# Substitutions in a minibinder against a Flavobacteriaceae ACB domain-containing protein

Target, an ACB domain-containing protein from Flavobacteriaceae: MSEQLDIAFKQAYQRASNTDMDMAPDVKLRIYGYYKQATYGGHHHFKSEEEHGLVRAFKFNAWQQVRHLTKDEAKKAYIDLVNQLDL

Starting binder, 67 residues: MPDAEIERVVRETIQKHAGNASEAFRAAVVRRVRAEIHKYERERGPSDAQVIRKIRELLLKILNNLP

Co-folded model of the target and the binder:
């Protein structure tokens, strides 16, 4: 389960990273939130000196909306969303 | 600049550059940009033209830097 899930998650990440689809801002933020939760989980170190405060706020909020998920739940949600968007 | 006018400019700019955005996203952007514009007005005392330009700059920064 865990190894197969990690492989599927990595494959989904590559598909999303390689897409040129014009995604709605909401969809971009949801993909970002799931990715952060799947990768970092319970780590709450979300600071970036490189981003404007407004962009940082939207990204933080997107991650906060899904922080209740475990890493594995977030991986599954990410994979499902990438598949639904047919990226 | 009145809040209603700030909202109108923000929403017009979102519609132009990200017309597929949800209302929830649009409302959130309006709230955040309005707060930044009030700060800008307090700190700089800009003209209306400068405010409109700042709104557009902030919005494009948001839209171009989403993941």
């Amino acid at each position: 389960m865990s190894e197969q899930l990690d492989i599927a998650f990595k494959q989904a990440y590559q598909r999303a990273s390689n897409t040129d689809m014009d995604m709605a801002p909401d969809v971009k933020l949801r993909i970002y939130g799931y990715y952060k939760q799947a990768t970092y989980g319970g780590h709450h170190h979300f600071k970036s000196e490189e981003e404007h405060g407004l962009v940082r706020a939207f990204k933080f909020n997107a991650w906060q909306q899904v922080r209740h998920l475990t890493k594995d739940e977030a991986k599954k949600a990410y994979i499902d969303l990438v598949n639904q968007l047919d990226l | 600049m009145p809040d209603a006018e700030i909202e109108r400019v923000v929403r017009e700019t979102i519609q132009k550059h990200a017309g597929n955005a949800s209302e929830a996203f649009r409302a959130a952007v309006v709230r955040r940009v309005r707060a930044e514009i009030h700060k800008y007005e307090r700190e700089r005392g800009p003209s209306d033209a400068q405010v409109i330009r700042k709104i557009r700059e902030l919005l494009l920064k948001i839209l171009n830097n989403l993941p």

The site comprised two stretches of the target, one around P25, D26 and L29, the other running from H52 through L54 and F58 to K59. The binder laid its second and third helices against this surface. The loop before helix 2 reached target A24 and P25, with binder S22 hydrogen-bonded to target D26, while the C-terminal tail touched both stretches.

Nothing was measured at the bench; the structures and all effects on binding were computed. Each step made one substitution in the current lead, the best design up to that point.

## The helix faces

The first step, F25G, removed a helix 2 ring that rested on target P25, L29 and F58. Predicted affinity fell far below that of the starting design. The variant could not be placed reliably on the target. Glycine probably cost both a buried hydrophobic surface and some helix stability.

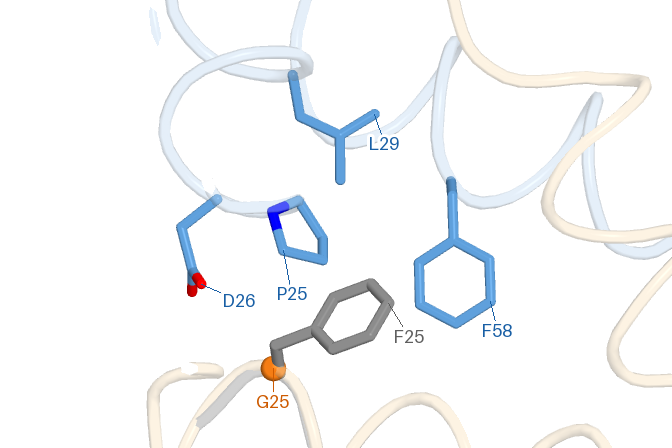
F25G laid onto the earlier pose, with the old side chain in gray, the new residue in orange and target P25, D26, L29 and F58 in blue. Throughout, dashed lines are the polar contacts of just the one model drawn; only those that persist from model to model count as bonds in the text.

K61I replaced a helix 3 lysine lying against target H52. The binder bearing it was predicted to hold the target better, and it became the current lead. Isoleucine kept the same partner, and a compact hydrocarbon may have suited the histidine ring better than a flexible, charged chain.

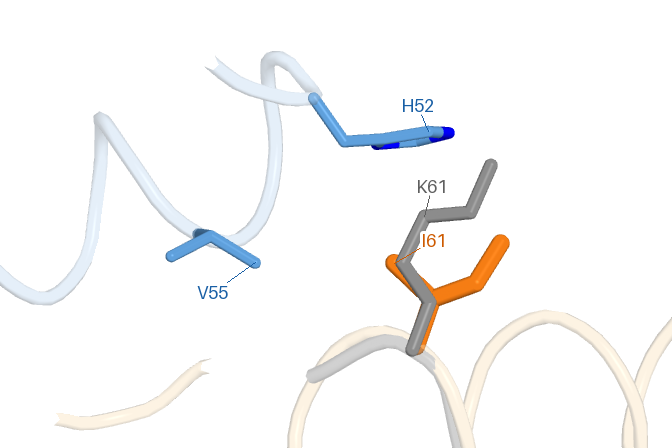
K61I beside target H52 and V55.

L63V shortened a helix 3 leucine that only grazed target P25. With it, the binder was expected to bind about as tightly, so leucine stayed. Valine made no lasting contact with the target, and there had apparently been little to lose.

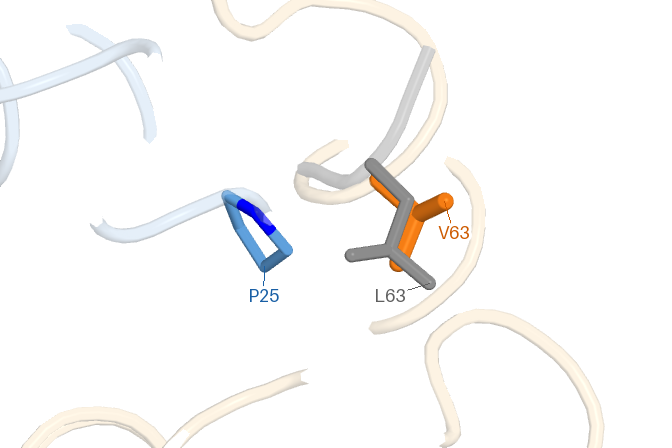
L63V near target P25.

V29A trimmed a helix 2 valine that sat against target F58. Binding was predicted to improve, and the substitution was carried forward. Alanine hardly reached that ring, but binder L63 now settled onto target P25. The smaller side chain may have let the helices seat more closely; alanine also favors a helix more than valine does.

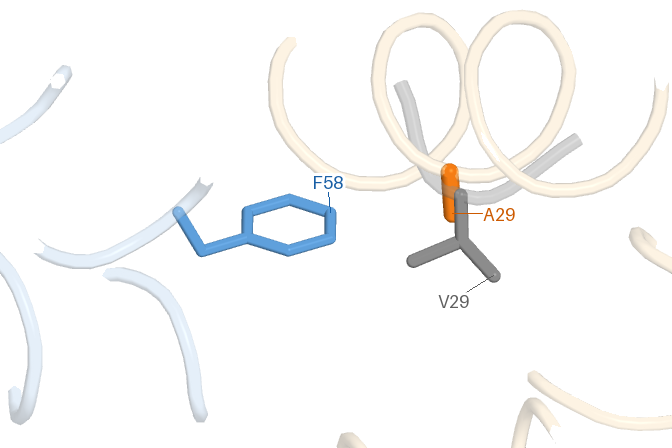
V29A beside target F58.

F25N put a small amide in place of the ring spanning target P25, L29 and F58. Computed affinity dropped sharply relative to the current lead. No dependable binding orientation emerged, presumably because a short polar group could not fill this hydrophobic space.

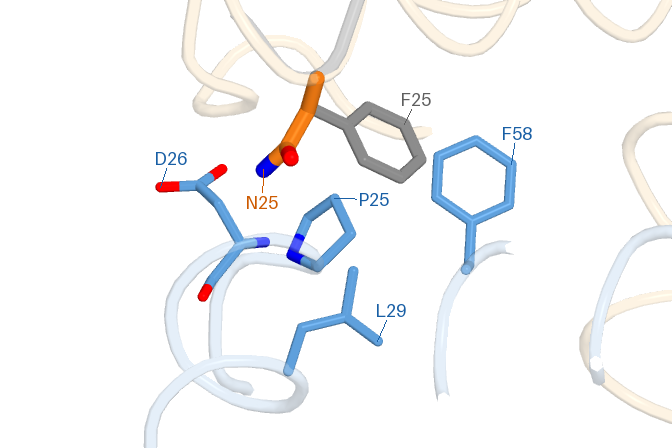
F25N laid onto the earlier pose, with target P25, D26, L29 and F58.

R32L exchanged a helix 2 arginine that, in the current lead, lay along target A57 and F58. This binder was predicted to stick less well. Leucine retained target F58 but missed A57, suggesting that hydrophobicity could not replace the arginine's reach or charge.

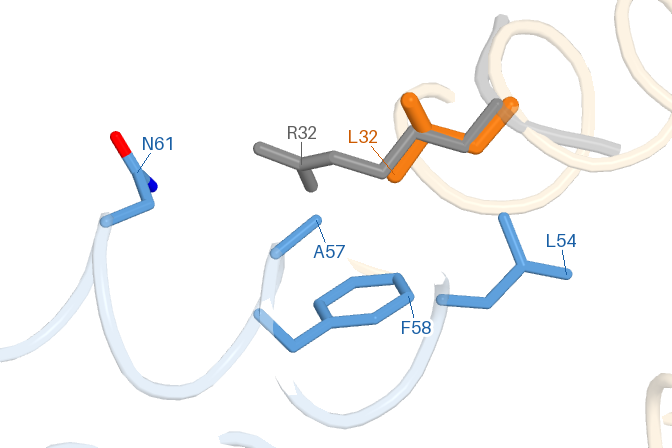
R32L among target L54, A57, F58 and N61.

R32E reversed the charge of the same arginine over target A57 and F58. The binder was expected to bind less tightly. Glutamate also touched only target F58. Since neutral leucine had suffered too, losing arginine seemed a likelier cause than gaining a negative charge.

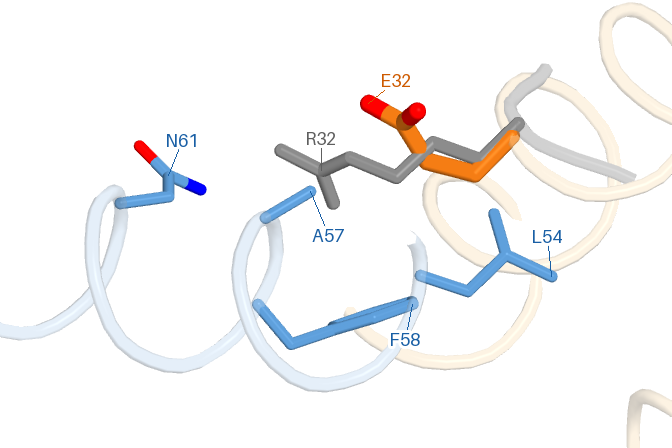
R32E with target L54, A57, F58 and N61.

## The tail and the neighboring helices

L66E introduced a carboxylate into the tail, where leucine had covered target P25 and L29. Modelled binding weakened greatly. Glutamate left both partners and merely brushed target K59. Nearby, binder P67 lost target K59 and met target I31, while binder L63 gained a backbone hydrogen bond to target K28. The tail had probably shifted to avoid burying a charge.

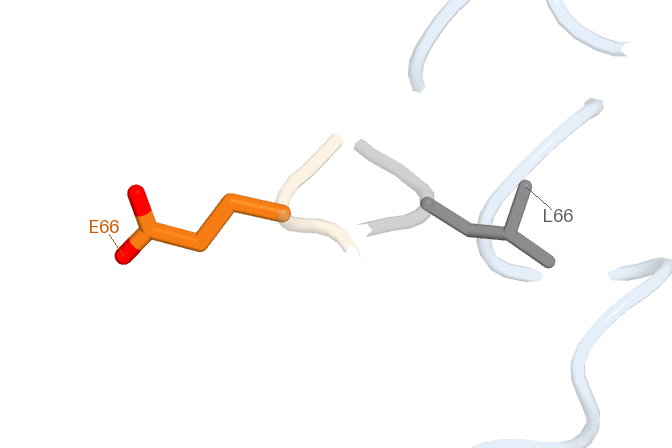
L66E, with the old binder laid onto the new pose.

F25Y added a hydroxyl to the ring lodged against target P25, L29 and F58. Predicted affinity was far lower than the current lead's, and the binder's placement became uncertain. Aromaticity alone seemed insufficient; the site may have offered the hydroxyl neither room nor a partner.

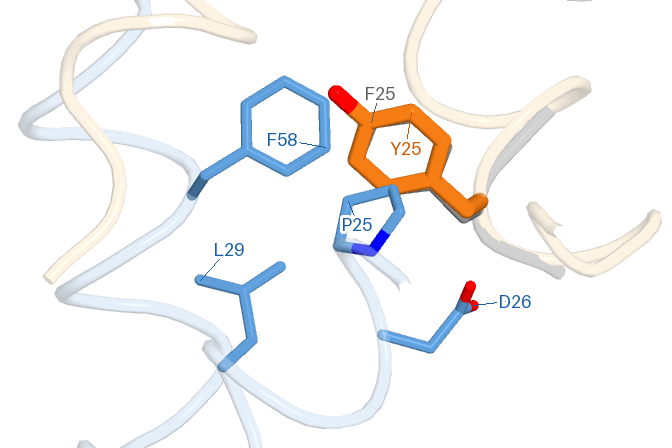
F25Y with target P25, D26, L29 and F58.

R32A cut the side chain lying across target A57 and F58 back to a methyl group. The resulting binder was predicted to hold on less well. Alanine only skimmed target L54 and F58, consistent with the long arginine supplying useful contact.

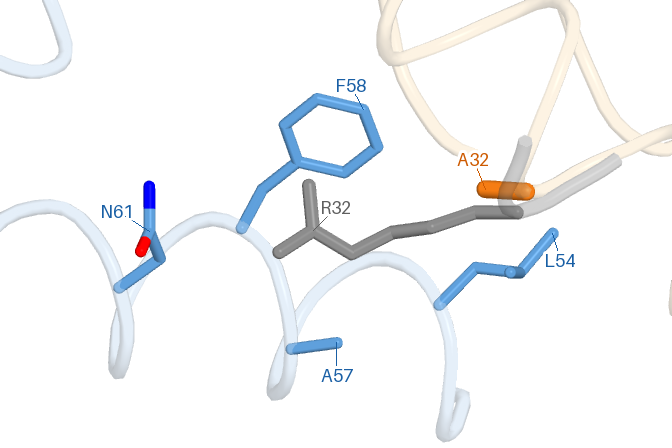
R32A near target L54, A57, F58 and N61.

L58M changed a helix 3 leucine that leaned on target L54. With methionine, looser binding was expected. The same contact persisted, so the contacts did not explain the loss, though a more flexible side chain can cost more to immobilize.

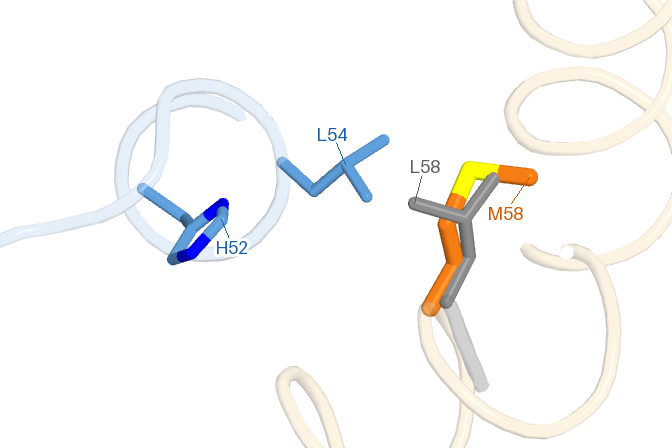
L58M beside target H52 and L54.

P67N replaced the terminal proline, which rested on target Y32 and K59. Binding was predicted to strengthen, and this variant became the current lead. Asparagine traded that packing for a backbone hydrogen bond to target K59. Binder N65 gained one to the same lysine, and binder L66 reached target K28. Freeing the backbone from the proline ring may have mattered more than the new amide side chain.

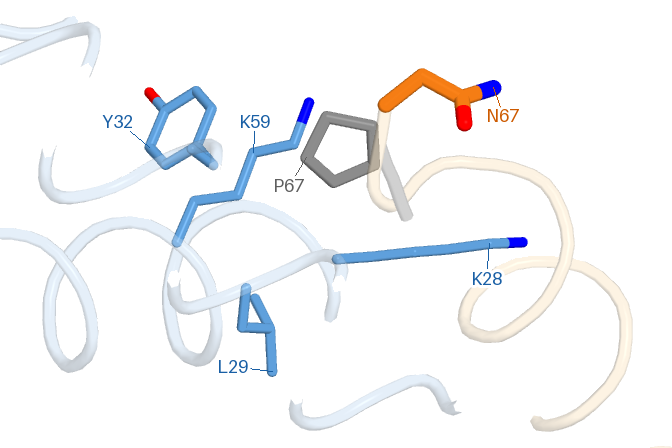
P67N with target K28, L29, Y32 and K59.

## Around target L54

E36L substituted a helix 2 glutamate that lay against target L54. Computed affinity decreased steeply. Leucine still touched that residue, but binder I61 lost target H52. The glutamate may have helped position the helices or supplied a favorable charge, although the contacts hardly accounted for so large an effect.

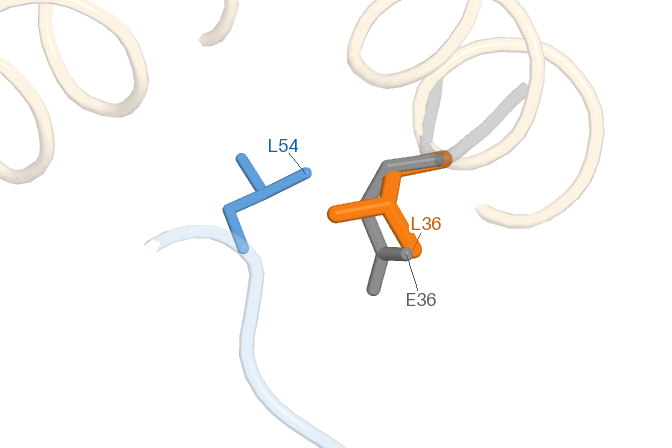
E36L beside target L54.

V33W placed a bulky indole on helix 2, where valine had just reached target L54. The binder bearing it was predicted to stick far worse. Tryptophan pressed on target L54 and F58, and other contacts appeared: binder R32 with target L54, binder L58 with target H52, and a backbone hydrogen bond between binder L63 and target K28. Binder N67, however, lost its bond to target K59. The extra bulk probably wedged the binder into a poorer fit.

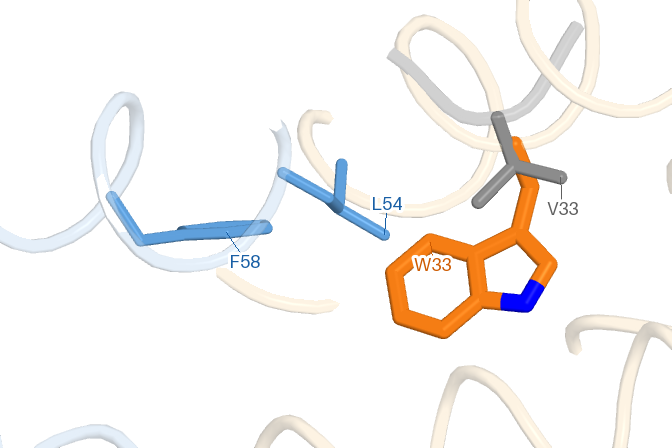
V33W with target L54 and F58.

## Helix 1 and the face of helix 2

I14L altered a helix 1 residue with no persistent target contact. The binder was expected to bind about as tightly, and the current lead was kept. Leucine likewise stayed off the target, and the fold seemed to accommodate either isomer.

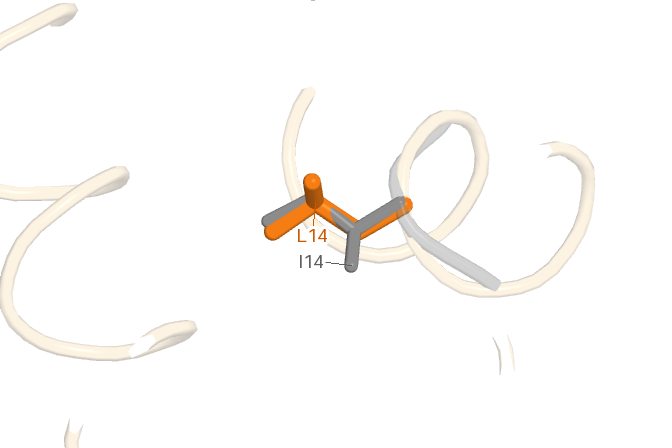
I14L in the binder.

R32T put a short, branched residue in place of the arginine on target A57 and F58. Binding was predicted to weaken. Threonine touched target L54 and F58. Like the other replacements, it gave up both the target A57 contact and the positive charge, so either could have been responsible.

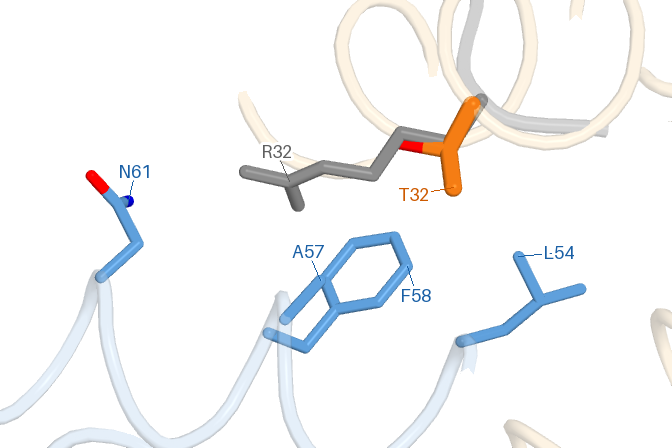
R32T among target L54, A57, F58 and N61.

F25M swapped the ring on target P25, L29 and F58 for a flexible thioether. Predicted affinity fell far short of the current lead's. Methionine met target P25, D26 and F58 but missed L29. Taken with glycine, asparagine and tyrosine, this suggested a need for the particular shape of an unsubstituted phenyl ring.

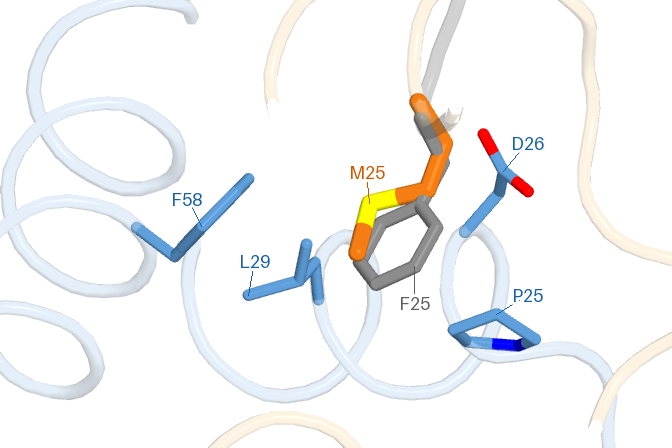
F25M with target P25, D26, L29 and F58.

## The edges of the site

I61L rearranged the branching of the helix 3 side chain on target H52. This binder was predicted to stick about as well as the current lead, which kept isoleucine. Leucine preserved the contact, implying that nonpolar character counted for more here than exact shape.

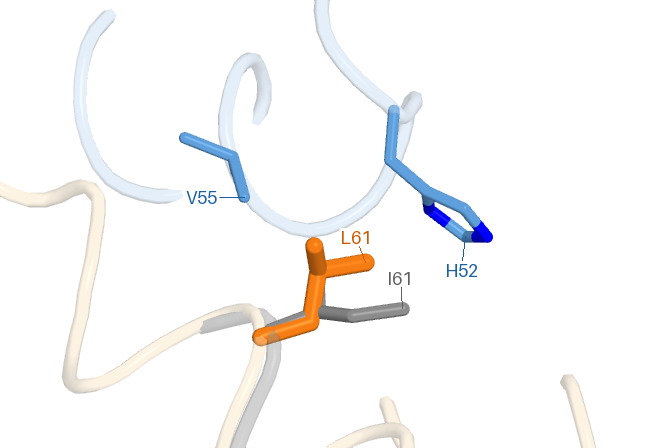
I61L beside target H52 and V55.

N20S shortened a residue in the loop before helix 2 that touched target A24. Binding was expected to be about as tight, and asparagine remained. Serine made only glancing contact with target A24 and D26, so the original packing probably contributed little.

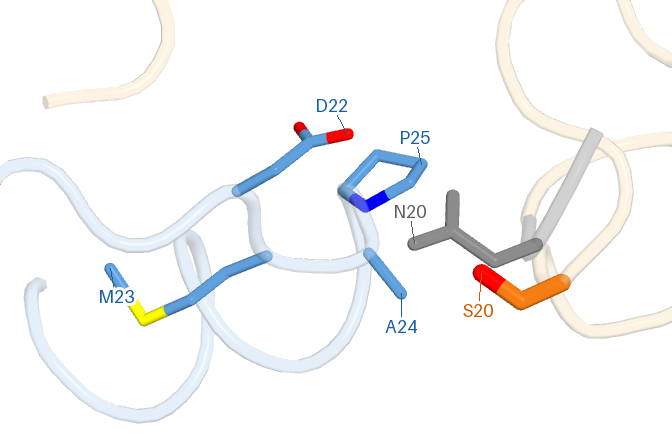
N20S near target D22, M23, A24 and P25.

## The interface as a whole

The best design carried V29A, K61I and P67N. It was predicted to bind far better than the start, with a confidently modelled interface.

Its sequence: MPDAEIERVVRETIQKHAGNASEAFRAAAVRRVRAEIHKYERERGPSDAQVIRKIRELLLIILNNLN

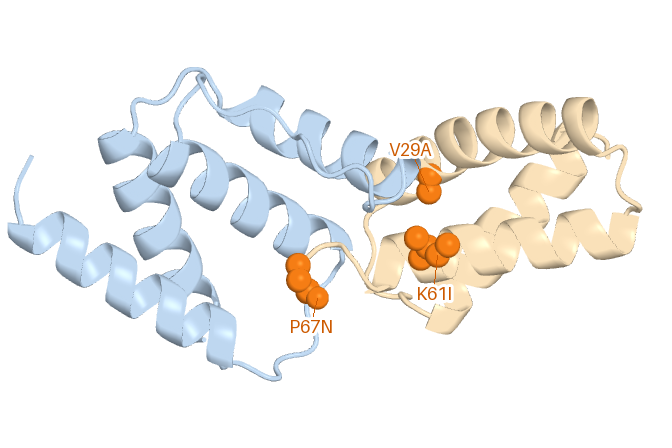
The final complex, with the target pale blue, the binder pale orange and the side chains changed by V29A, K61I and P67N as orange spheres.

The predictions favored a closely fitted hydrophobic center: phenylalanine at binder position 25, bridging target P25, L29 and F58, and leucine at binder position 66, covering target P25 and L29. Around it they preferred binder R32 across target A57 and F58, and binder E36 and L58 against target L54, although those two each faced only one alternative. Binder S22, bonded to target D26, and binder I62, on target L54 and F58, were never varied.

Elsewhere on the binder, the predictions favored a small residue at 29, a branched hydrocarbon at 61 beside target H52, and asparagine over proline at 67, with backbone hydrogen bonds between the tail and target K59. Conservative changes at binder positions 14, 20 and 63 made little predicted difference. The choices to avoid were every tested replacement of binder F25 or R32, glutamate at 66, leucine at 36, methionine at 58 and tryptophan at 33, where more contact came with much weaker predicted binding.